A surface that mixes leucine and isoleucine with acidic and basic side chains poses a chemical problem: a binder must cover the greasy groups without stranding the charged ones. Here that surface belongs to the regulator of nucleoside diphosphate kinase from Algoriphagus, and the binder is an antibody Fv. All structures and outcomes described come from a prediction model, not from measurement.

Target sequence: MKLQLKESDYLIIRSLITNSKTQIPLNEKLKLEEEIQKSRIIKDRNFPPDVVCLGCRVEILDLNSMIKNTLIIVLPEEARIKEQKVSLFAPLAIALLGEKEGQIIQWKVQRGTLRLKIIKVEQAVD

Starting antibody: VH: DVQLQESGPSLVKPSQTLSLTCSVTGDSITDNSWSWIRKFPGNRLEYMGYVSYDGNTNYNPSLKSRISITRDTSKNQYYLDLNSVTTEDTATYYCANKSLRYWGQGTLVTVSA VL: DIVLTQSPATLSVTPGNSVSLSCRASQSIDLRLHWYQQKSHESPRLLIKYGLRRMSGIPSRFSGSGSGTDFTLSINSVETEDFGMYFCQQSNSDPYTFGGGTKLEIK

The two are predicted to dock like this:
């Protein structure tokens, strides 16, 4: 399935990852490069309301533990863990970007692979 | 919510040090990077510098060694010290976070004999 | 230092009409250009990050466009609360710099 990427997010991500001054771990940079290459770019006014994009509140259910978590995907400089604001460059945010409500993603962590279901997407809350 | 408030003298004599305090509420001083900006008469804005979340500083070269930005994590405050001021340092001084999302209300400092 | 040149210096408009404000950089700054509004006796208010991204709580009549050296802030159907100063600011290179501002005033 092709991920859907909001055009403004695409332009910002491309700008950030092509700038040598951007502090991003190499793995995350390569993953974002791959993601933007594969994604279908959608104009902002046509972007589906149930797809994860920058500024979204995302509620996820870990199907292994049955624990729910909520995060807001924000620009790197706006990250604030206390407010559940997670950088666009964080591995989990990258894994969620472009995914749709109801989808289950597999997210590889050091301990293995987590199965995360996207329960709710609420756009423009940052 | 993050709120910032400048405090300090409104009048400073030439050659003295201008010292301002920014009090931060709604955030821990160590959870962000914090800056000082000033607005001169005539609406020109200048980014003076910042102290990062890890305590490192970055200063506008135009201010050279005259500027010092420090913080006190126990008081949740950070400070501006600008040495050897002249009348050209008369401005409204703002504290803000580094990315300029959150701003204080500003405080006018006049440098005059 | 990167110089940001804003034009026009003053823009007079009747409420309900649309306007465009220009910011030109002395060298390419990619998308690292941000727009602020400052009304009399208030602090600057961040409107647009990275040339394109309208901040939460900013009315949809505000939009940003451009990249590289030429940037535009557009205000569709200007409202009376929109009058004031508008500044662009770059974060591409240290030190961060601001444009000279555009004053938006009632015609």
């Amino acid at each position: 399935m092709k991920l859907q990427l909001k055009e403004s997010d695409y332009l910002i991500i491309r700008s950030l990852i092509t700038n040598s001054k951007t502090q991003i771990p190499l793995n995350e940079k390569l993953k974002l490069e791959e993601e933007i290459q594969k994604s279908r770019i959608i104009k902002d006014r046509n972007f589906p309301p149930d797809v994860v994009c920058l500024g979204c509140r995302v509620e996820i259910l870990d199907l292994n533990s049955m624990i729910k978590n909520t995060l807001i995907i924000v620009l790197p400089e706006e990250a604030r863990i206390k407010e559940q604001k997670v950088s666009l460059f964080a591995p989990l945010a990258i894994a969620l970007l472009g995914e749709k409500e109801g989808q289950i993603i597999q997210w590889k962590v050091q301990r293995g692979t987590l199965r995360l279901k996207i329960i709710k997407v609420e756009q423009a809350v940052d | 919510d993050v709120q910032l408030q400048e405090s300090g003298p409104s009048l400073v004599k030439p050659s003295q040090t201008l010292s301002l305090t920014c009090s931060v509420t709604g955030d821990s001083i160590t959870d962000n990077s914090w800056s000082w900006i000033r607005k001169f008469p005539g609406n020109r804005l200048e980014y003076m510098g910042y102290v990062s979340y890890d305590g490192n500083t970055n200063y506008n070269p135009s201010l050279k060694s005259r500027i010092s930005i420090t913080r006190d994590t126990s008081k949740n405050q950070y400070y501006l010290d600008l040495n050897s001021v002249t009348t050209e340092d008369t401005a409204t001084y703002y504290c803000a976070n580094k990315s300029l999302r959150y701003w204080g209300q500003g405080t006018l400092v006049t440098v005059s004999a | 230092d990167i110089v940001l040149t804003q034009s026009p210096a003053t823009l007079s408009v009747t409420p309900g009409n649309s306007v465009s404000l220009s910011c030109r950089a002395s060298q390419s700054i990619d998308l690292r250009l941000h727009w602020y509004q400052q009304k009399s006796h208030e602090s600057p208010r961040l409107l647009i990050k990275y040339g394109l991204r309208r901040m939460s709580g900013i009315p949809s009549r505000f939009s940003g466009s451009g990249s590289g050296t030429d940037f535009t802030l557009s205000i569709n159907s200007v409202e009376t609360e929109d009058f004031g100063m508008y500044f662009c600011q770059q974060s591409n290179s240290d030190p961060y710099t601001f444009g000279g501002g555009t004053k938006l005033e009632i015609k």

Residues are numbered sequentially along each chain. Each design is compared with the parent sequence, the best so far.

What does threonine in place of light-chain Ser93 do?

Result: The ranking is about the same, and the parent sequence stays. Both residues only graze target Lys21, so the extra methyl group seems to have little to touch.

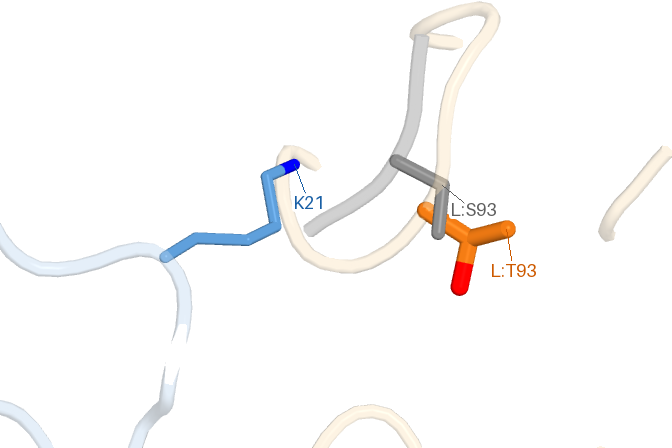
Threonine in place of light-chain Ser93 near target Lys21, with the old side chain gray, the new one orange and the target blue. Each close-up shows one of several predicted models, with close polar atoms joined by dashes; the text follows the consensus of the predictions, so the two can differ.

What about aspartate in place of heavy-chain Asn32, with alanine in place of light-chain Gly51?

Result: Computed binding goes up, and both substitutions join the parent sequence. Asn32 has no lasting target contact, whereas aspartate forms a salt bridge with target Arg80. Neither residue at position 51 makes steady contact. The new charge pair is a plausible cause, but neither substitution is tested alone.

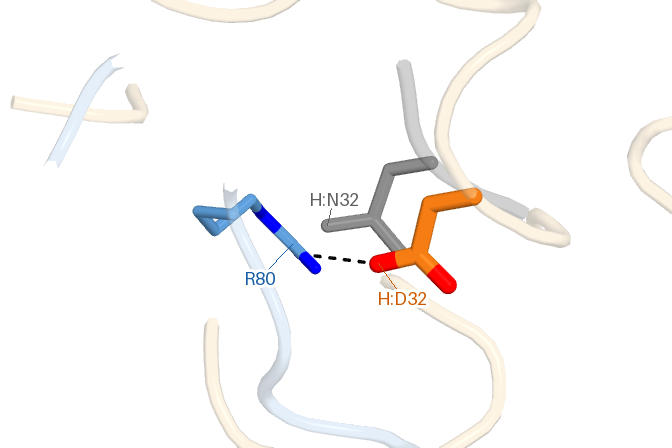
Aspartate in place of heavy-chain Asn32, beside target Arg80.

How does asparagine in place of light-chain Asp30 fare?

Result: It ranks worse and is dropped. The amide still hydrogen-bonds to target Ser15, but the backbone of light-chain Asn92 loses its bond to target Lys21. Removing the charge may shift the neighboring loops.

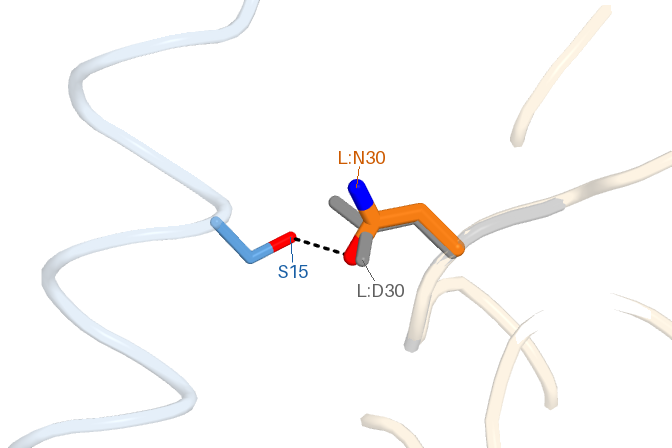
Asparagine in place of light-chain Asp30, with target Ser15.

What happens with phenylalanine in place of light-chain Arg32?

Result: Predicted affinity rises, and the parent sequence takes up Phe32. Arginine hydrogen-bonds to target Ser15, including its backbone, and rests against Asn19. The ring gives up those bonds but lies across target Ser15, Leu16 and Asn19. Covering the leucine probably repays the loss.

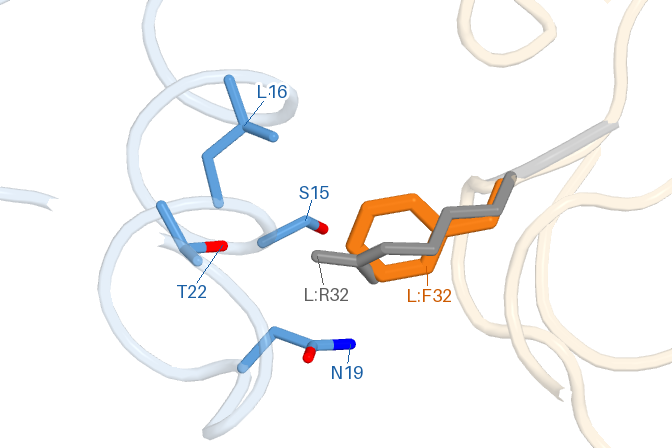
Phenylalanine in place of light-chain Arg32, with target Ser15, Leu16, Asn19 and Thr22.

And threonine in place of light-chain Leu52?

Result: The calculation disfavors it, so leucine stays. Leucine touches target Ser8 and Leu11, while the shorter, more polar threonine holds neither. Light-chain Arg53 gains a salt bridge to target Asp9, but contacts with target Ser15, Leu75 and Glu78 are lost elsewhere, suggesting that leucine helps seat the wider interface.

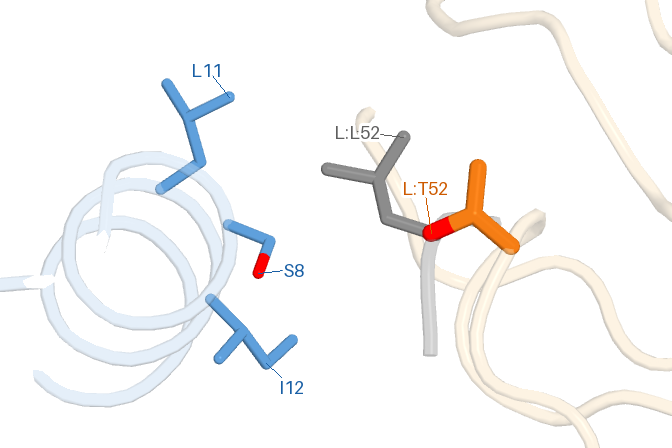
Threonine in place of light-chain Leu52, with target Ser8, Leu11 and Ile12.

What follows from glutamate in place of light-chain Arg53?

Result: Computed binding goes down, and the design is set aside. Arginine lies against target Leu54 and Leu75, hydrogen-bonds to the Leu54 backbone and pairs with Asp126. Glutamate keeps only the side-on contact with Leu54 and brings negative charge near target Asp9. Repulsion and reduced packing may both contribute.

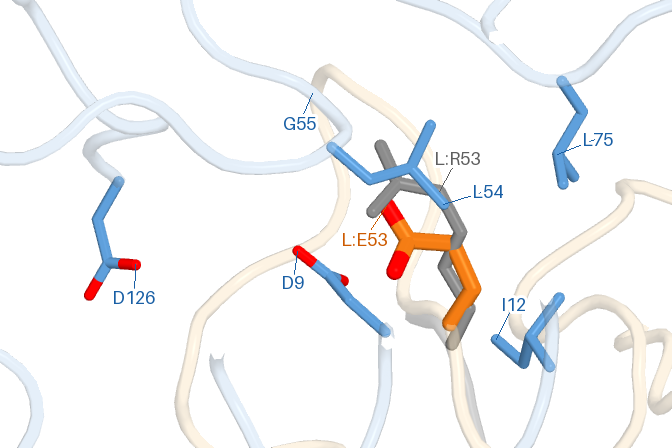
Glutamate in place of light-chain Arg53, with target Asp9, Ile12, Leu54, Leu75 and Asp126.

How do tryptophan in place of light-chain Leu31 and threonine in place of light-chain Asp94 do together?

Result: Predicted affinity falls sharply, and neither is kept. In the parent sequence, Leu31 nestles against target Leu11, Ile12 and Ser15, and Asp94 pairs with target Lys21. The new design cannot be placed reliably on the target, so crowding by tryptophan and loss of the salt bridge remain guesses.

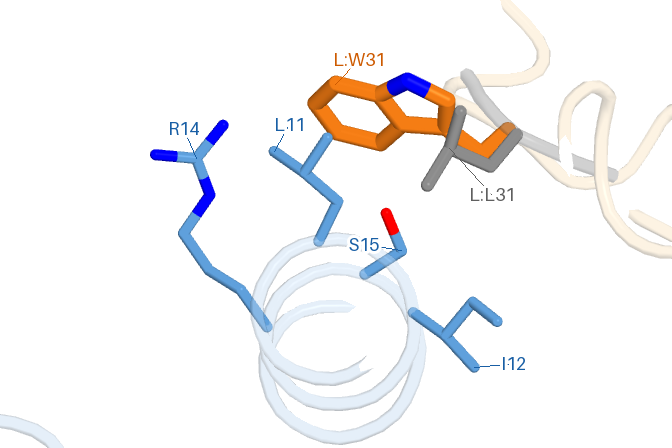
Tryptophan in place of light-chain Leu31, with target Leu11, Ile12, Arg14 and Ser15.

What about tyrosine in place of heavy-chain Arg101, with histidine in place of light-chain Lys49?

Result: The pair ranks worse and is discarded. Arg101 forms a salt bridge with target Glu78, while Lys49 forms one with Glu77 and touches Leu75. Tyrosine makes no lasting contact; histidine touches Glu77 and hydrogen-bonds to Glu78. Light-chain Arg53 now pairs with Glu78 but loses its hold on Leu75. Removing two positive charges opposite two acids is a likely cost.

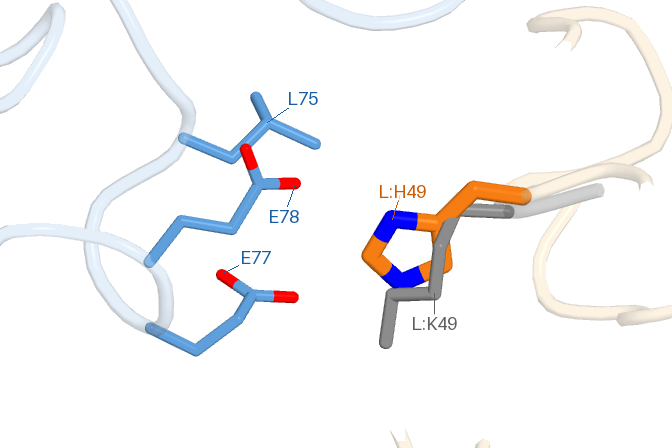
Histidine in place of light-chain Lys49, with target Leu75, Glu77 and Glu78.

What comes of phenylalanine in place of light-chain Lys49, with leucine in place of light-chain Asn92?

Result: Computed binding drops steeply, leaving the parent sequence unchanged. Phenylalanine still meets target Leu75 but cannot pair with Glu77, and light-chain Tyr50 stops packing against that glutamate. Leu92 only brushes target Asn19 and Lys21, without the former backbone bond to Lys21. Either substitution could be responsible.

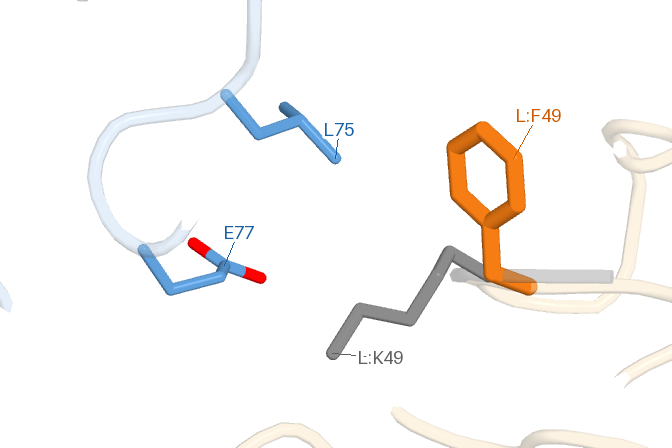
Phenylalanine in place of light-chain Lys49, with target Leu75 and Glu77.

And asparagine in place of heavy-chain Asp27, with phenylalanine in place of light-chain Leu31?

Result: This design is strongly disfavored by the calculation and goes no further. The salt bridge from Asp27 to target Arg80 dwindles to a glancing contact. Phenylalanine reaches target Leu11 and Ser15 but misses Ile12, perhaps because a flat ring fits less well than branched leucine. The two effects cannot be separated.

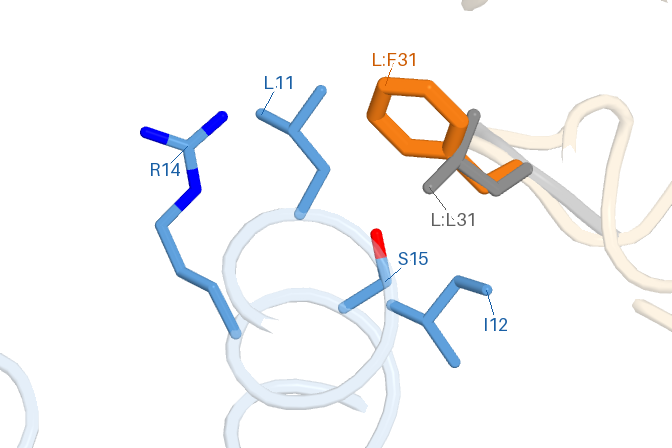
Phenylalanine in place of light-chain Leu31, with target Leu11, Ile12, Arg14 and Ser15.

How does arginine in place of heavy-chain Ser99 fare, alongside isoleucine in place of light-chain Leu52?

Result: Predicted affinity falls, and both are dropped. Arginine touches target Glu77 as serine does, forming no salt bridge. Isoleucine keeps target Ser8 and Leu11 and adds Ile12, while light-chain Arg53 loses its bond to the target Leu54 backbone. These contacts do not clearly explain the decline.

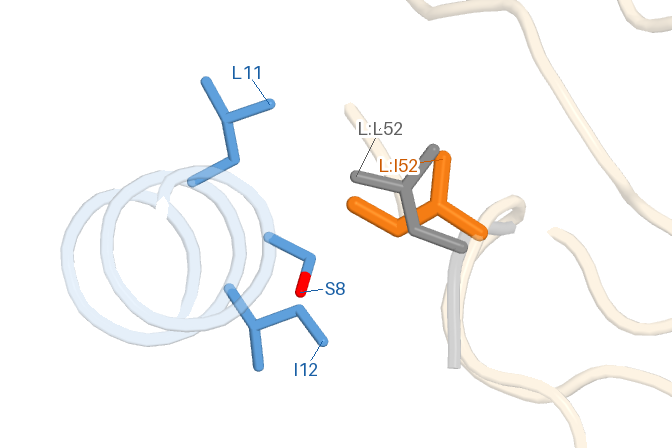
Isoleucine in place of light-chain Leu52, with target Ser8, Leu11 and Ile12.

What do leucine in place of heavy-chain Arg101 and glycine in place of light-chain Leu52 do?

Result: They rank worse, so the parent sequence stands. Leu101 touches target Glu78 but has no charge to pair with it. Glycine, lacking a side chain, leaves target Ser8 and Leu11 behind. Both losses plausibly matter.

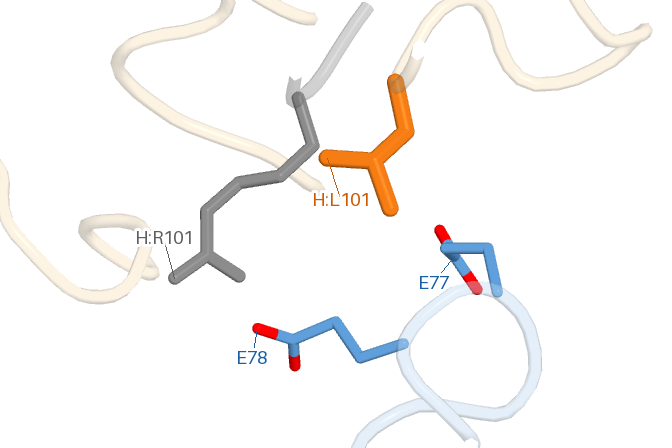
Leucine in place of heavy-chain Arg101, with target Glu77 and Glu78.

What about asparagine in place of light-chain Leu52?

Result: Computed binding goes down, and leucine is retained. Asparagine is close to leucine in size but polar, and it makes no steady contact. The same neighboring contacts vanish as with threonine, despite new polar links to target Asp9 and Asn19. The position appears to need a nonpolar side chain.

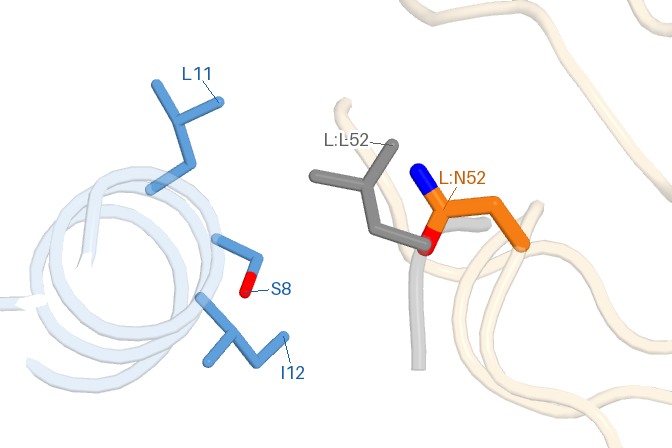
Asparagine in place of light-chain Leu52, with target Ser8, Leu11 and Ile12.

What happens with tyrosine in place of light-chain Arg53?

Result: The calculation favors it, and it enters the parent sequence. Like glutamate, tyrosine forfeits the salt bridge to target Asp126 and the bond to the Leu54 backbone. Unlike glutamate, it covers both target Leu54 and Leu75 and brings no charge near Asp9. Packing against these leucines seems to matter more than positive charge.

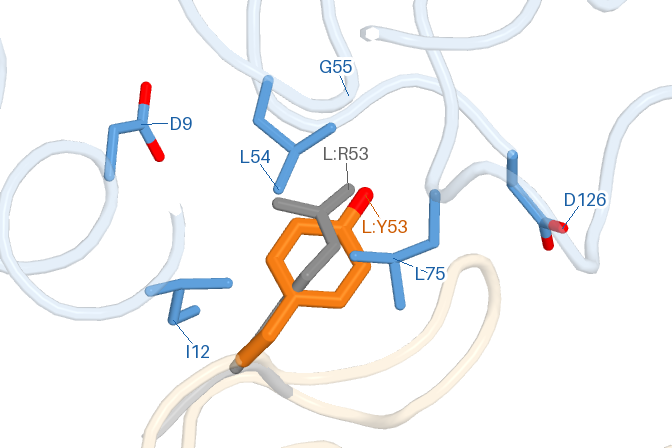
Tyrosine in place of light-chain Arg53, with target Asp9, Ile12, Leu54, Leu75 and Asp126.

Which design is best overall?

That last one, which carries heavy-chain Asp32 and light-chain Phe32, Ala51 and Tyr53. It ranks far better than the start, with a confidently modelled interface, although the Asp32 salt bridge is not among its steady contacts.

Final antibody: VH: DVQLQESGPSLVKPSQTLSLTCSVTGDSITDDSWSWIRKFPGNRLEYMGYVSYDGNTNYNPSLKSRISITRDTSKNQYYLDLNSVTTEDTATYYCANKSLRYWGQGTLVTVSA VL: DIVLTQSPATLSVTPGNSVSLSCRASQSIDLFLHWYQQKSHESPRLLIKYALYRMSGIPSRFSGSGSGTDFTLSINSVETEDFGMYFCQQSNSDPYTFGGGTKLEIK

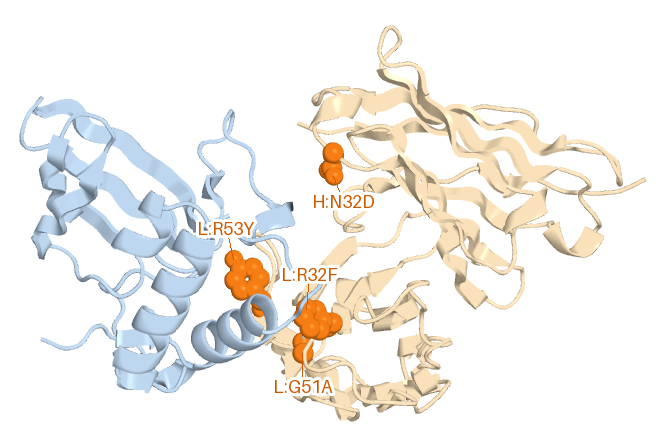
The final complex, with the target pale blue, the binder pale orange and the side chains that differ from the start as orange spheres.

What does this target want from a binder?

The predictions favor nonpolar cover for its hydrophobic patch: light-chain Leu31 and Leu52 against target Leu11, and aromatic rings at light-chain positions 32, 50 and 53 over target Ile12, Leu16, Leu54 and Leu75. They also favor keeping light-chain Asp30 at target Ser15. Charge pairs complete the interface, with light-chain Lys49 at target Glu77, heavy-chain Arg101 at target Glu78 and heavy-chain Asp27 at target Arg80, though these are only tested in double substitutions.

On the light chain, the predictions argue against polar residues at position 52, an acid at 53 and, less certainly, a large ring at 31.